The target is a nitrogen fixation protein from Cyanophyceae.

Target sequence: MGTAGHFSQRLIMKEISTDKTTLCPSARPESENSVVFGVISGTVAEPRVAYLKQPQPITDELIAKTSPITPAEIFRTAAPCAATGCQHFDGKNCSLATRIVADFPTVTEELPPCSIRRDCRWWQQEGKVACMRCPQVITDNYNPSELAAKVALPNKH

Starting binder: QNNVVEPPEELIESYMEFARDAIEALDERIPRPKEKDEETREEVRELFDRMGEVAEEVVEAYQERGEEIDLETLAELSARQALLRRILDLLEQ

In silico complex, binder last:
């Protein structure tokens, strides 16, 4: 029935799918295998994330319950990095992480207690400098600032 | 002063009542004169900030008690904060 090692579901997800999970910390809540790792919090002047010690799966029921607000406006969610399937992936690096480090100010002076750090693409690529900027990131920001909108756009560089 | 962590359910209930009343009062005032828009904007910002601080307290309370976080109940609180952000954005145009 099944074959040794790889099959059906993995082939459907593209032949380049990875077996080890590297996580995108700015995933859409609707993504497959998404988990909540933080709750957006803090103040307008000092955005923060209330980090969960253990990530929790997100359900369609939870997503529906937040209407008309989207869950991305209230939760930080992570999902497996799509790599070549992601508009921000340039073949080697996540260019969103690069832009965040280059353009966003730090919003914390301490490394946040992030439960997904070990598997996080942004941590693996940029280290703590990404983490010190990460709390201000909102996936699918309803009305982003000019800076957030610029950072969110993929560029040709 | 003390190290006792308040039960998260009490924090949520207390703040949801406060936030509901404040949002209803804002909804009745938003089409008002511009001078009140500045005062209203500051009130919305203050409420937004307090809801963000409460969200942190709720998460901390769950985790210090060793409890799994009730995301559905917390989402109700946090959705109100997000709504206040949208209102604040409108008032800053």
């Amino acid at each position: 029935m099944g074959t040794a090692g790889h099959f059906s579901q993995r082939l459907i997800m593209k032949e380049i799918s990875t077996d080890k999970t590297t996580l995108c910390p700015s995933a859409r809540p609707e993504s497959e295998n998404s988990v909540v790792f933080g709750v957006i919090s803090g103040t307008v002047a000092e955005p923060r994330v209330a980090y969960l010690k253990q990530p929790q799966p997100i359900t369609d029921e939870l997503i529906a319950k937040t209407s008309p607000i989207t869950p991305a406006e209230i939760f930080r969610t992570a999902a497996p990095c799509a790599a070549t399937g992601c508009q921000h992936f340039d073949g080697k690096n996540c260019s969103l992480a690069t832009r965040i480090v280059a353009d966003f100010p730090t919003v914390t002076e301490e490394l946040p207690p992030c439960s997904i750090r070990r598997d996080c693409r942004w941590w693996q690529q940029e280290g703590k400098v990404a983490c010190m900027r990460c709390p201000q990131v909102i996936t699918d920001n309803y009305n982003p600032s000019e800076l957030a909108a610029k950072v969110a756009l993929p560029n040709k560089h | 002063q003390n190290n006792v962590v308040e039960p998260p359910e009490e924090l949520i209930e207390s703040y949801m009542e406060f936030a509901r009343d404040a949002i209803e009062a804002l909804d009745e005032r938003i089409p008002r004169p511009k001078e009140k828009d500045e005062e209203t904007r500051e009130e919305v910002r203050e409420l937004f900030d307090r809801m963000g601080e409460v969200a942190e307290e709720v998460v901390e309370a769950y985790q210090e008690r060793g409890e799994e976080i009730d995301l559905e109940t917390l989402a109700e609180l946090s959705a109100r904060q997000a709504l206040l952000r949208r209102i604040l954005d409108l008032l800053e145009q």

All structures and binding outcomes here are computed predictions, not experimental findings.

How does a first candidate with binder swaps F48Y, D49L and R86Y fare? F48 and D49 lie against target T43 and V44, with D49 hydrogen-bonding to the V44 backbone. R86 meets target I69 and Y142 and forms a salt bridge with target E73.

Result: It ranks lower than the start, which remains the working design. The binder shifts. Y48 now bonds to the target V44 backbone, L49 only grazes target T43, and Y86 keeps only target Y142. Losing the salt bridge may contribute.

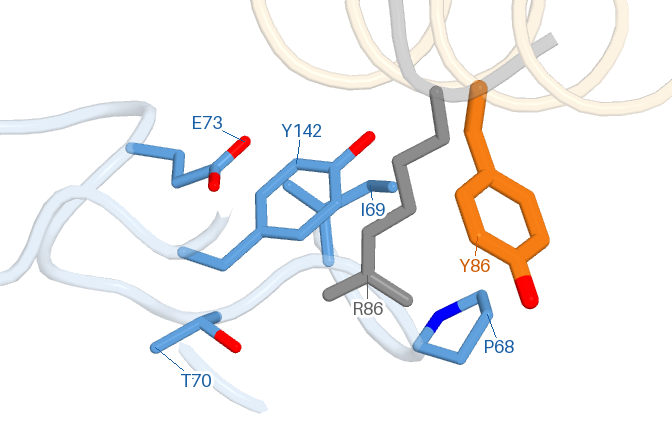
R86Y near target I69, E73 and Y142, with the old side chain gray, the new one orange and target residues blue. Throughout, dashed lines are the polar contacts of just the one model drawn; the text counts only contacts that most of the models share.

What about G52L, E56N and E72H? On the binder's second helix, G52 skims target S41 and G42, while E56 hydrogen-bonds to both and pairs with target R48. On the third, E72 pairs with target K65 but sits near negatively charged target E61.

Result: This candidate ranks lower, again with a shifted pose. L52 presses on target G42, and H72 meets target E61, L62 and K65. Shorter, neutral N56 loses the glutamate's bonds, a plausible cost.

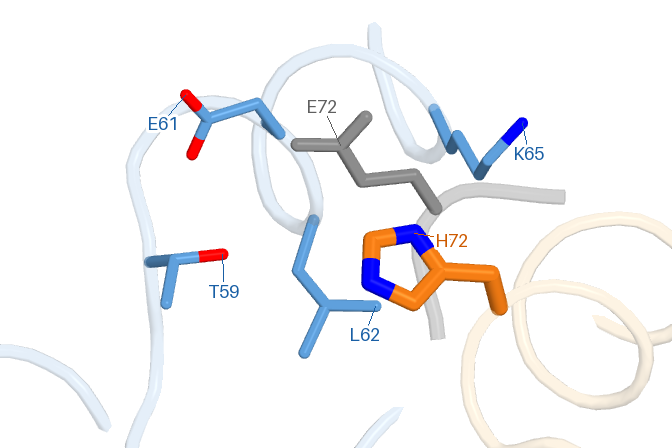
E72H beside target E61, L62 and K65.

On the binder's third helix, A79 touches target I69 and Q81 brushes target I40, S41 and G42. What do A79Q and Q81R do?

Result: The pair ranks higher and enters the working design. Q79 adds contact with target T66 and a hydrogen bond to the target S67 backbone. R81 reaches target S41 and bonds to the G42 backbone. Longer polar side chains probably help by reaching exposed loop backbone.

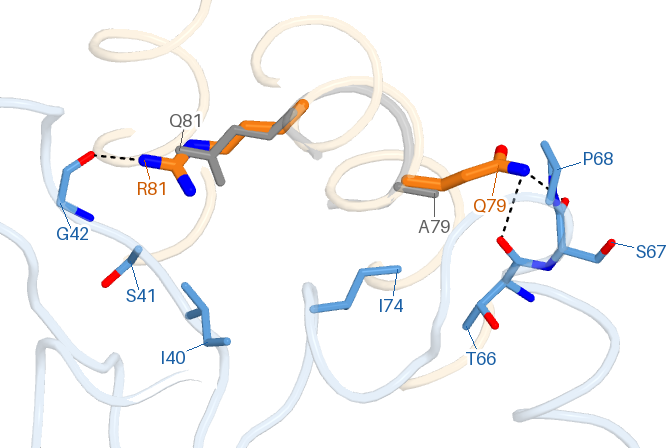
A79Q and Q81R with target S41, G42, T66 and S67.

Do E68M and L83I matter? The binder's loop residue E68 rests on target Q56, and its L83 on target I69.

Result: The ranking is essentially level, so neither swap is kept. Both replacements touch the same partners as before.

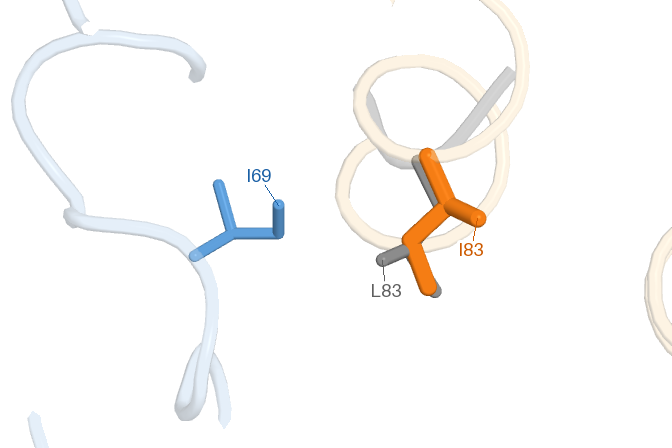
L83I next to target I69.

How do G52I, I69Q and R86L compare? Binder G52 skims target S41 and G42, binder I69 contacts target L52 and Q56, and binder R86 pairs with target E73.

Result: The candidate ranks far lower, and the model cannot place it reliably. Crowding at position 52, lost hydrophobic contact at 69 and a lost charge pair at 86 are all possible causes.

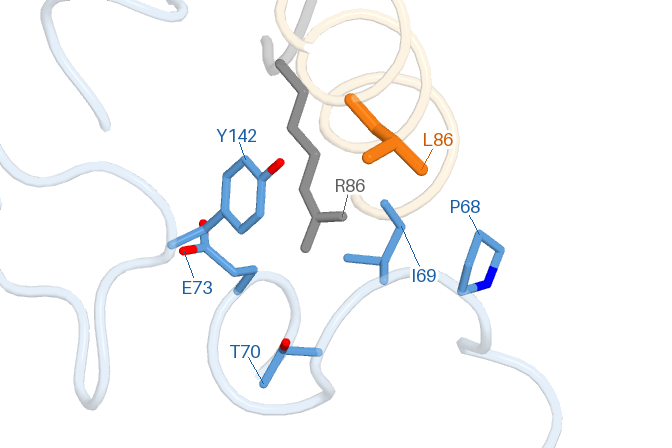
R86L with target I69, E73 and Y142.

Binder E72 lies by target E61 and K65, A82 touches target I69, and L88 grazes target V44. Where do E72H, A82F and L88F land?

Result: They rank about the same, and the working design stands. H72 meets target E61, L62 and K65, F82 extends to target E73, and F88 settles on target V44. The extra contact brings no clear predicted gain.

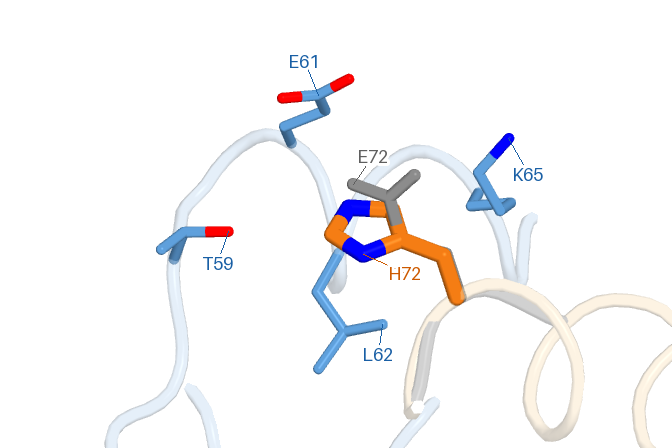
E72H among target E61, L62 and K65.

What follows from F48K, E56D and R65A? Binder F48 touches target V44, E56 bonds with target S41, G42 and R48, and R65 has no stable partner.

Result: This set ranks far lower. None of the new residues holds a steady contact, and binder D49 loses target T43 and V44. Aspartate's shorter reach and a charge facing hydrophobic target V44 may together loosen this side.

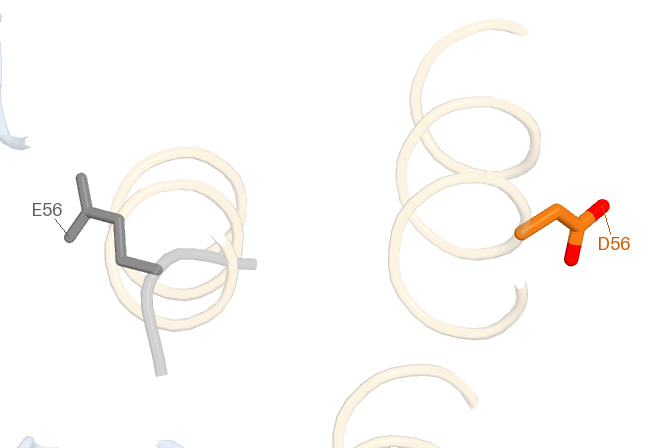
E56D with the old binder laid onto the new pose and no target residue near enough to draw.

Consider I30R, R81Q and A82E. Binder I30 makes no lasting target contact, R81 engages target S41 and G42, and A82 touches target I69. Which way does the ranking go?

Result: The candidate ranks lower. R30 finds no partner, Q81 gives up the backbone bond, and E82 puts negative charge beside target E73. The lost bond and the repulsion are both likely costs.

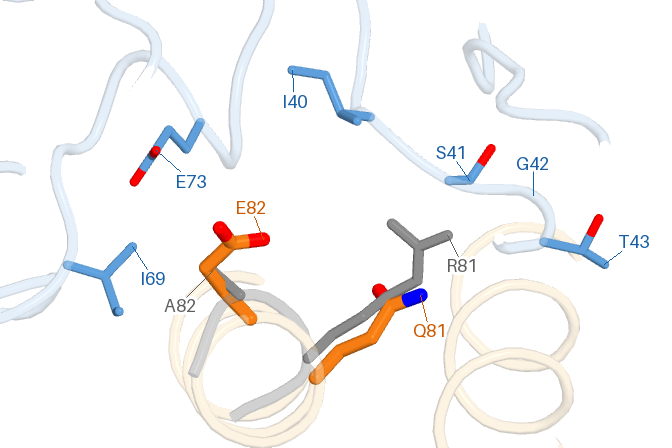
A82E and R81Q near target S41, G42, I69 and E73.

What about I23L, F48I and A55I? Binder I23 has no steady target contact, F48 rests on target V44, and A55 barely reaches target V39, S41 and A50.

Result: This candidate ranks higher and becomes the working design. I55 fits against target V39 and S41, I48 only brushes target V44, and L23 stays off the interface. Binder G52 gains a backbone-to-backbone hydrogen bond with target G42. Better filling over the target strand is a reasonable explanation, though A55I is not tested alone.

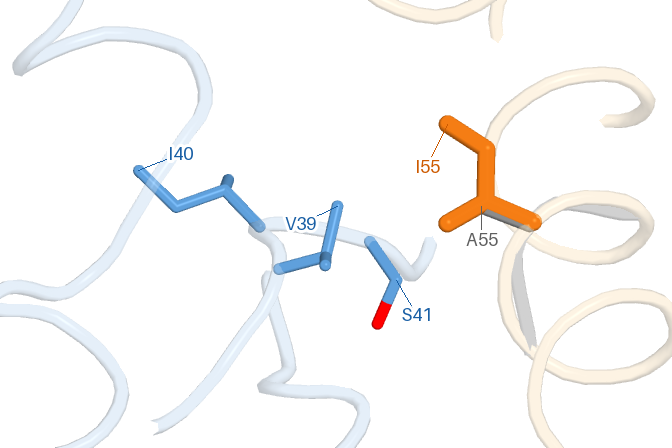
A55I against target V39, I40 and S41.

How do E57S, L77F and Q79R perform? Binder E57 and L77 lack steady partners, while Q79 contacts target T66 and I69 and bonds to the S67 backbone.

Result: They rank lower. S57 and F77 remain unengaged. R79 keeps the contacts but not the hydrogen bond, and binder G52 loses its bond too. Glutamine's amide may suit this loop better.

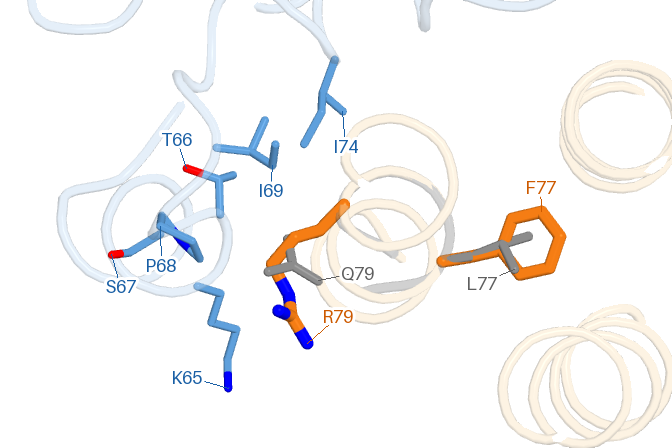
Q79R and L77F with target T66, S67 and I69.

Binder E76 pairs with target K65, Q79 bonds to the target S67 backbone, and R86 pairs with target E73. What happens with E76K, Q79N and R86N?

Result: The swaps rank lower. K76 loses contact, N79 bonds to the target K65 backbone instead, and N86 touches only target Y142. Giving up the salt bridges probably hurts.

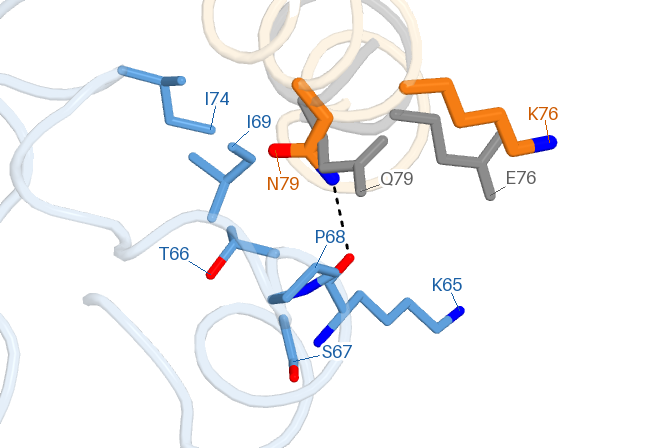
Q79N and E76K near target K65, T66 and S67.

What is the effect of G52N and L83Y? Binder G52 bonds through its backbone to target G42, and L83 now just brushes target I69.

Result: The pair ranks lower. Y83 has no stable partner. N52 contacts target S41 and bonds to G42, but binder D49 loses target T43 and V44. As with leucine and isoleucine, a side chain here may obstruct the close approach glycine allows.

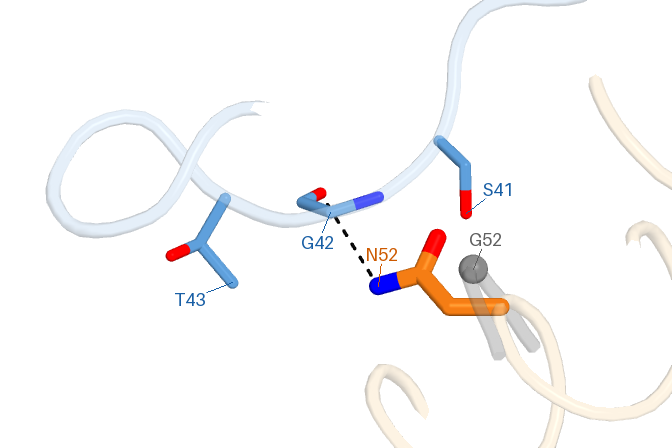
G52N beside target S41, G42 and T43.

Binder I69 lies on target L52, and binder R85 on target V44. How do I69V and R85F fare?

Result: This candidate also ranks lower. Both contacts survive, and V69 adds a backbone hydrogen bond to target Q56, while binder G52 loses its bond to target G42. The contacts do not clearly explain the drop.

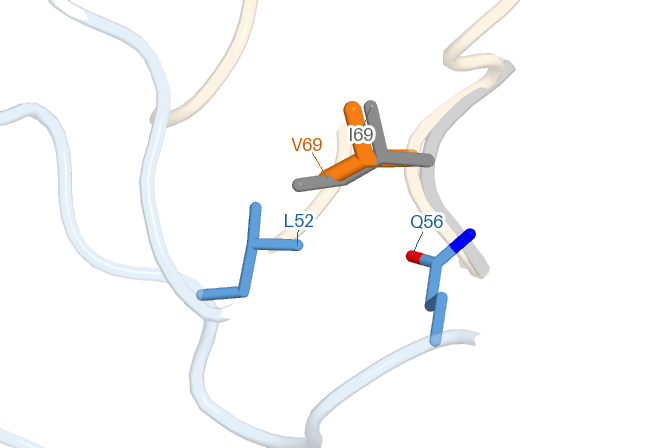
I69V with target L52 and Q56.

And I48H, E56D and I69V? Binder I48 grazes target V44, E56 bonds with target S41 and R48, and binder I69 touches target L52.

Result: Together they rank lower. H48 meets target T43 and V44, and V69 again bonds to target Q56. D56 keeps its polar links but no longer nestles against target S41, and the binder's G52 bond disappears. The shorter acid may fit less well.

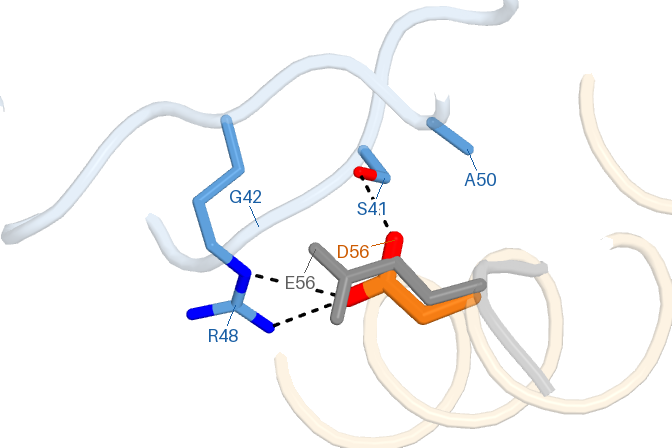
E56D near target S41, G42 and R48.

What do E56D, E72R and E92L bring? Binder E56 engages target S41 and R48, E72 sits by target E61, L62 and K65, and E92 has no steady partner.

Result: The candidate ranks lower. R72 pairs with target E61, but D56 loses target R48 and binder E76 loses target K65. L92 stays unengaged. The broken salt bridges may outweigh the new one.

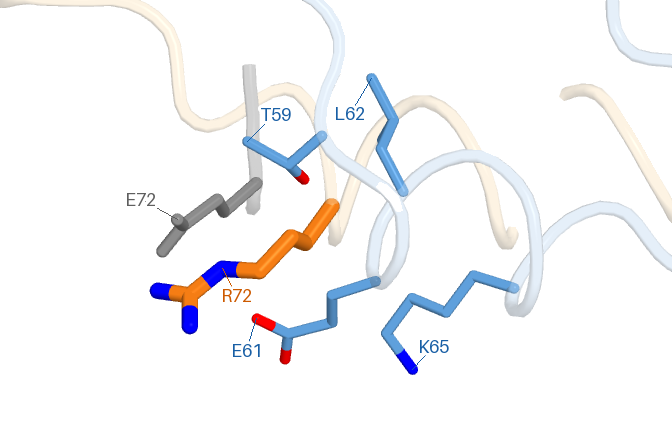
E72R with target E61, L62 and K65.

The best design overall carries I23L, F48I, A55I, A79Q and Q81R. It ranks far higher than the start, with a confidently predicted interface.

Final binder: QNNVVEPPEELIESYMEFARDALEALDERIPRPKEKDEETREEVRELIDRMGEVIEEVVEAYQERGEEIDLETLAELSQRRALLRRILDLLEQ

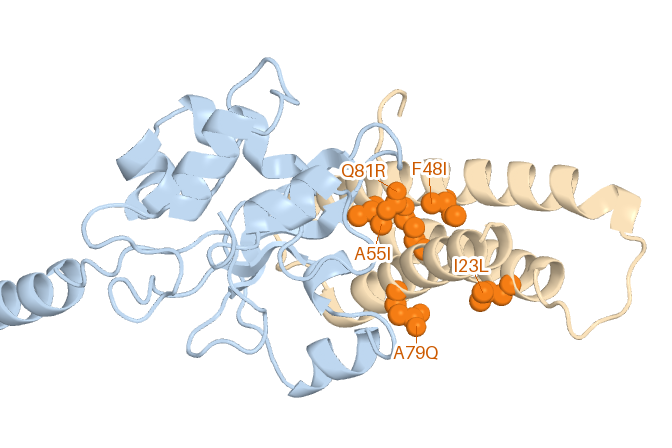
The final complex, with the target pale blue, the binder pale orange and side chains that differ from the start as orange spheres.

For this target, the predictions favor hydrophobic side chains bordered by well-placed polar ones, though swaps made in groups leave individual roles inferred. On the binder's second helix, they favor glycine at 52 beside target G42, isoleucine at 55 over target V39, and glutamate at 56 for target S41 and R48. Binder D49 and Q63 bond to target backbone. Binder V59, I69, L71, L74 and A75 cover a hydrophobic surface that includes target V36, V39, A50, L52, L62 and F75. On the third helix, the predictions favor Q79 and R81 reaching target loop backbone, E76 opposite target K65, and R86 opposite target E73.

They disfavor adding a side chain at binder position 52, shortening E56, replacing Q79 or R86, and placing like charges against target K65 or E73. Extra bulk at binder positions 82 and 88 shows no clear predicted benefit.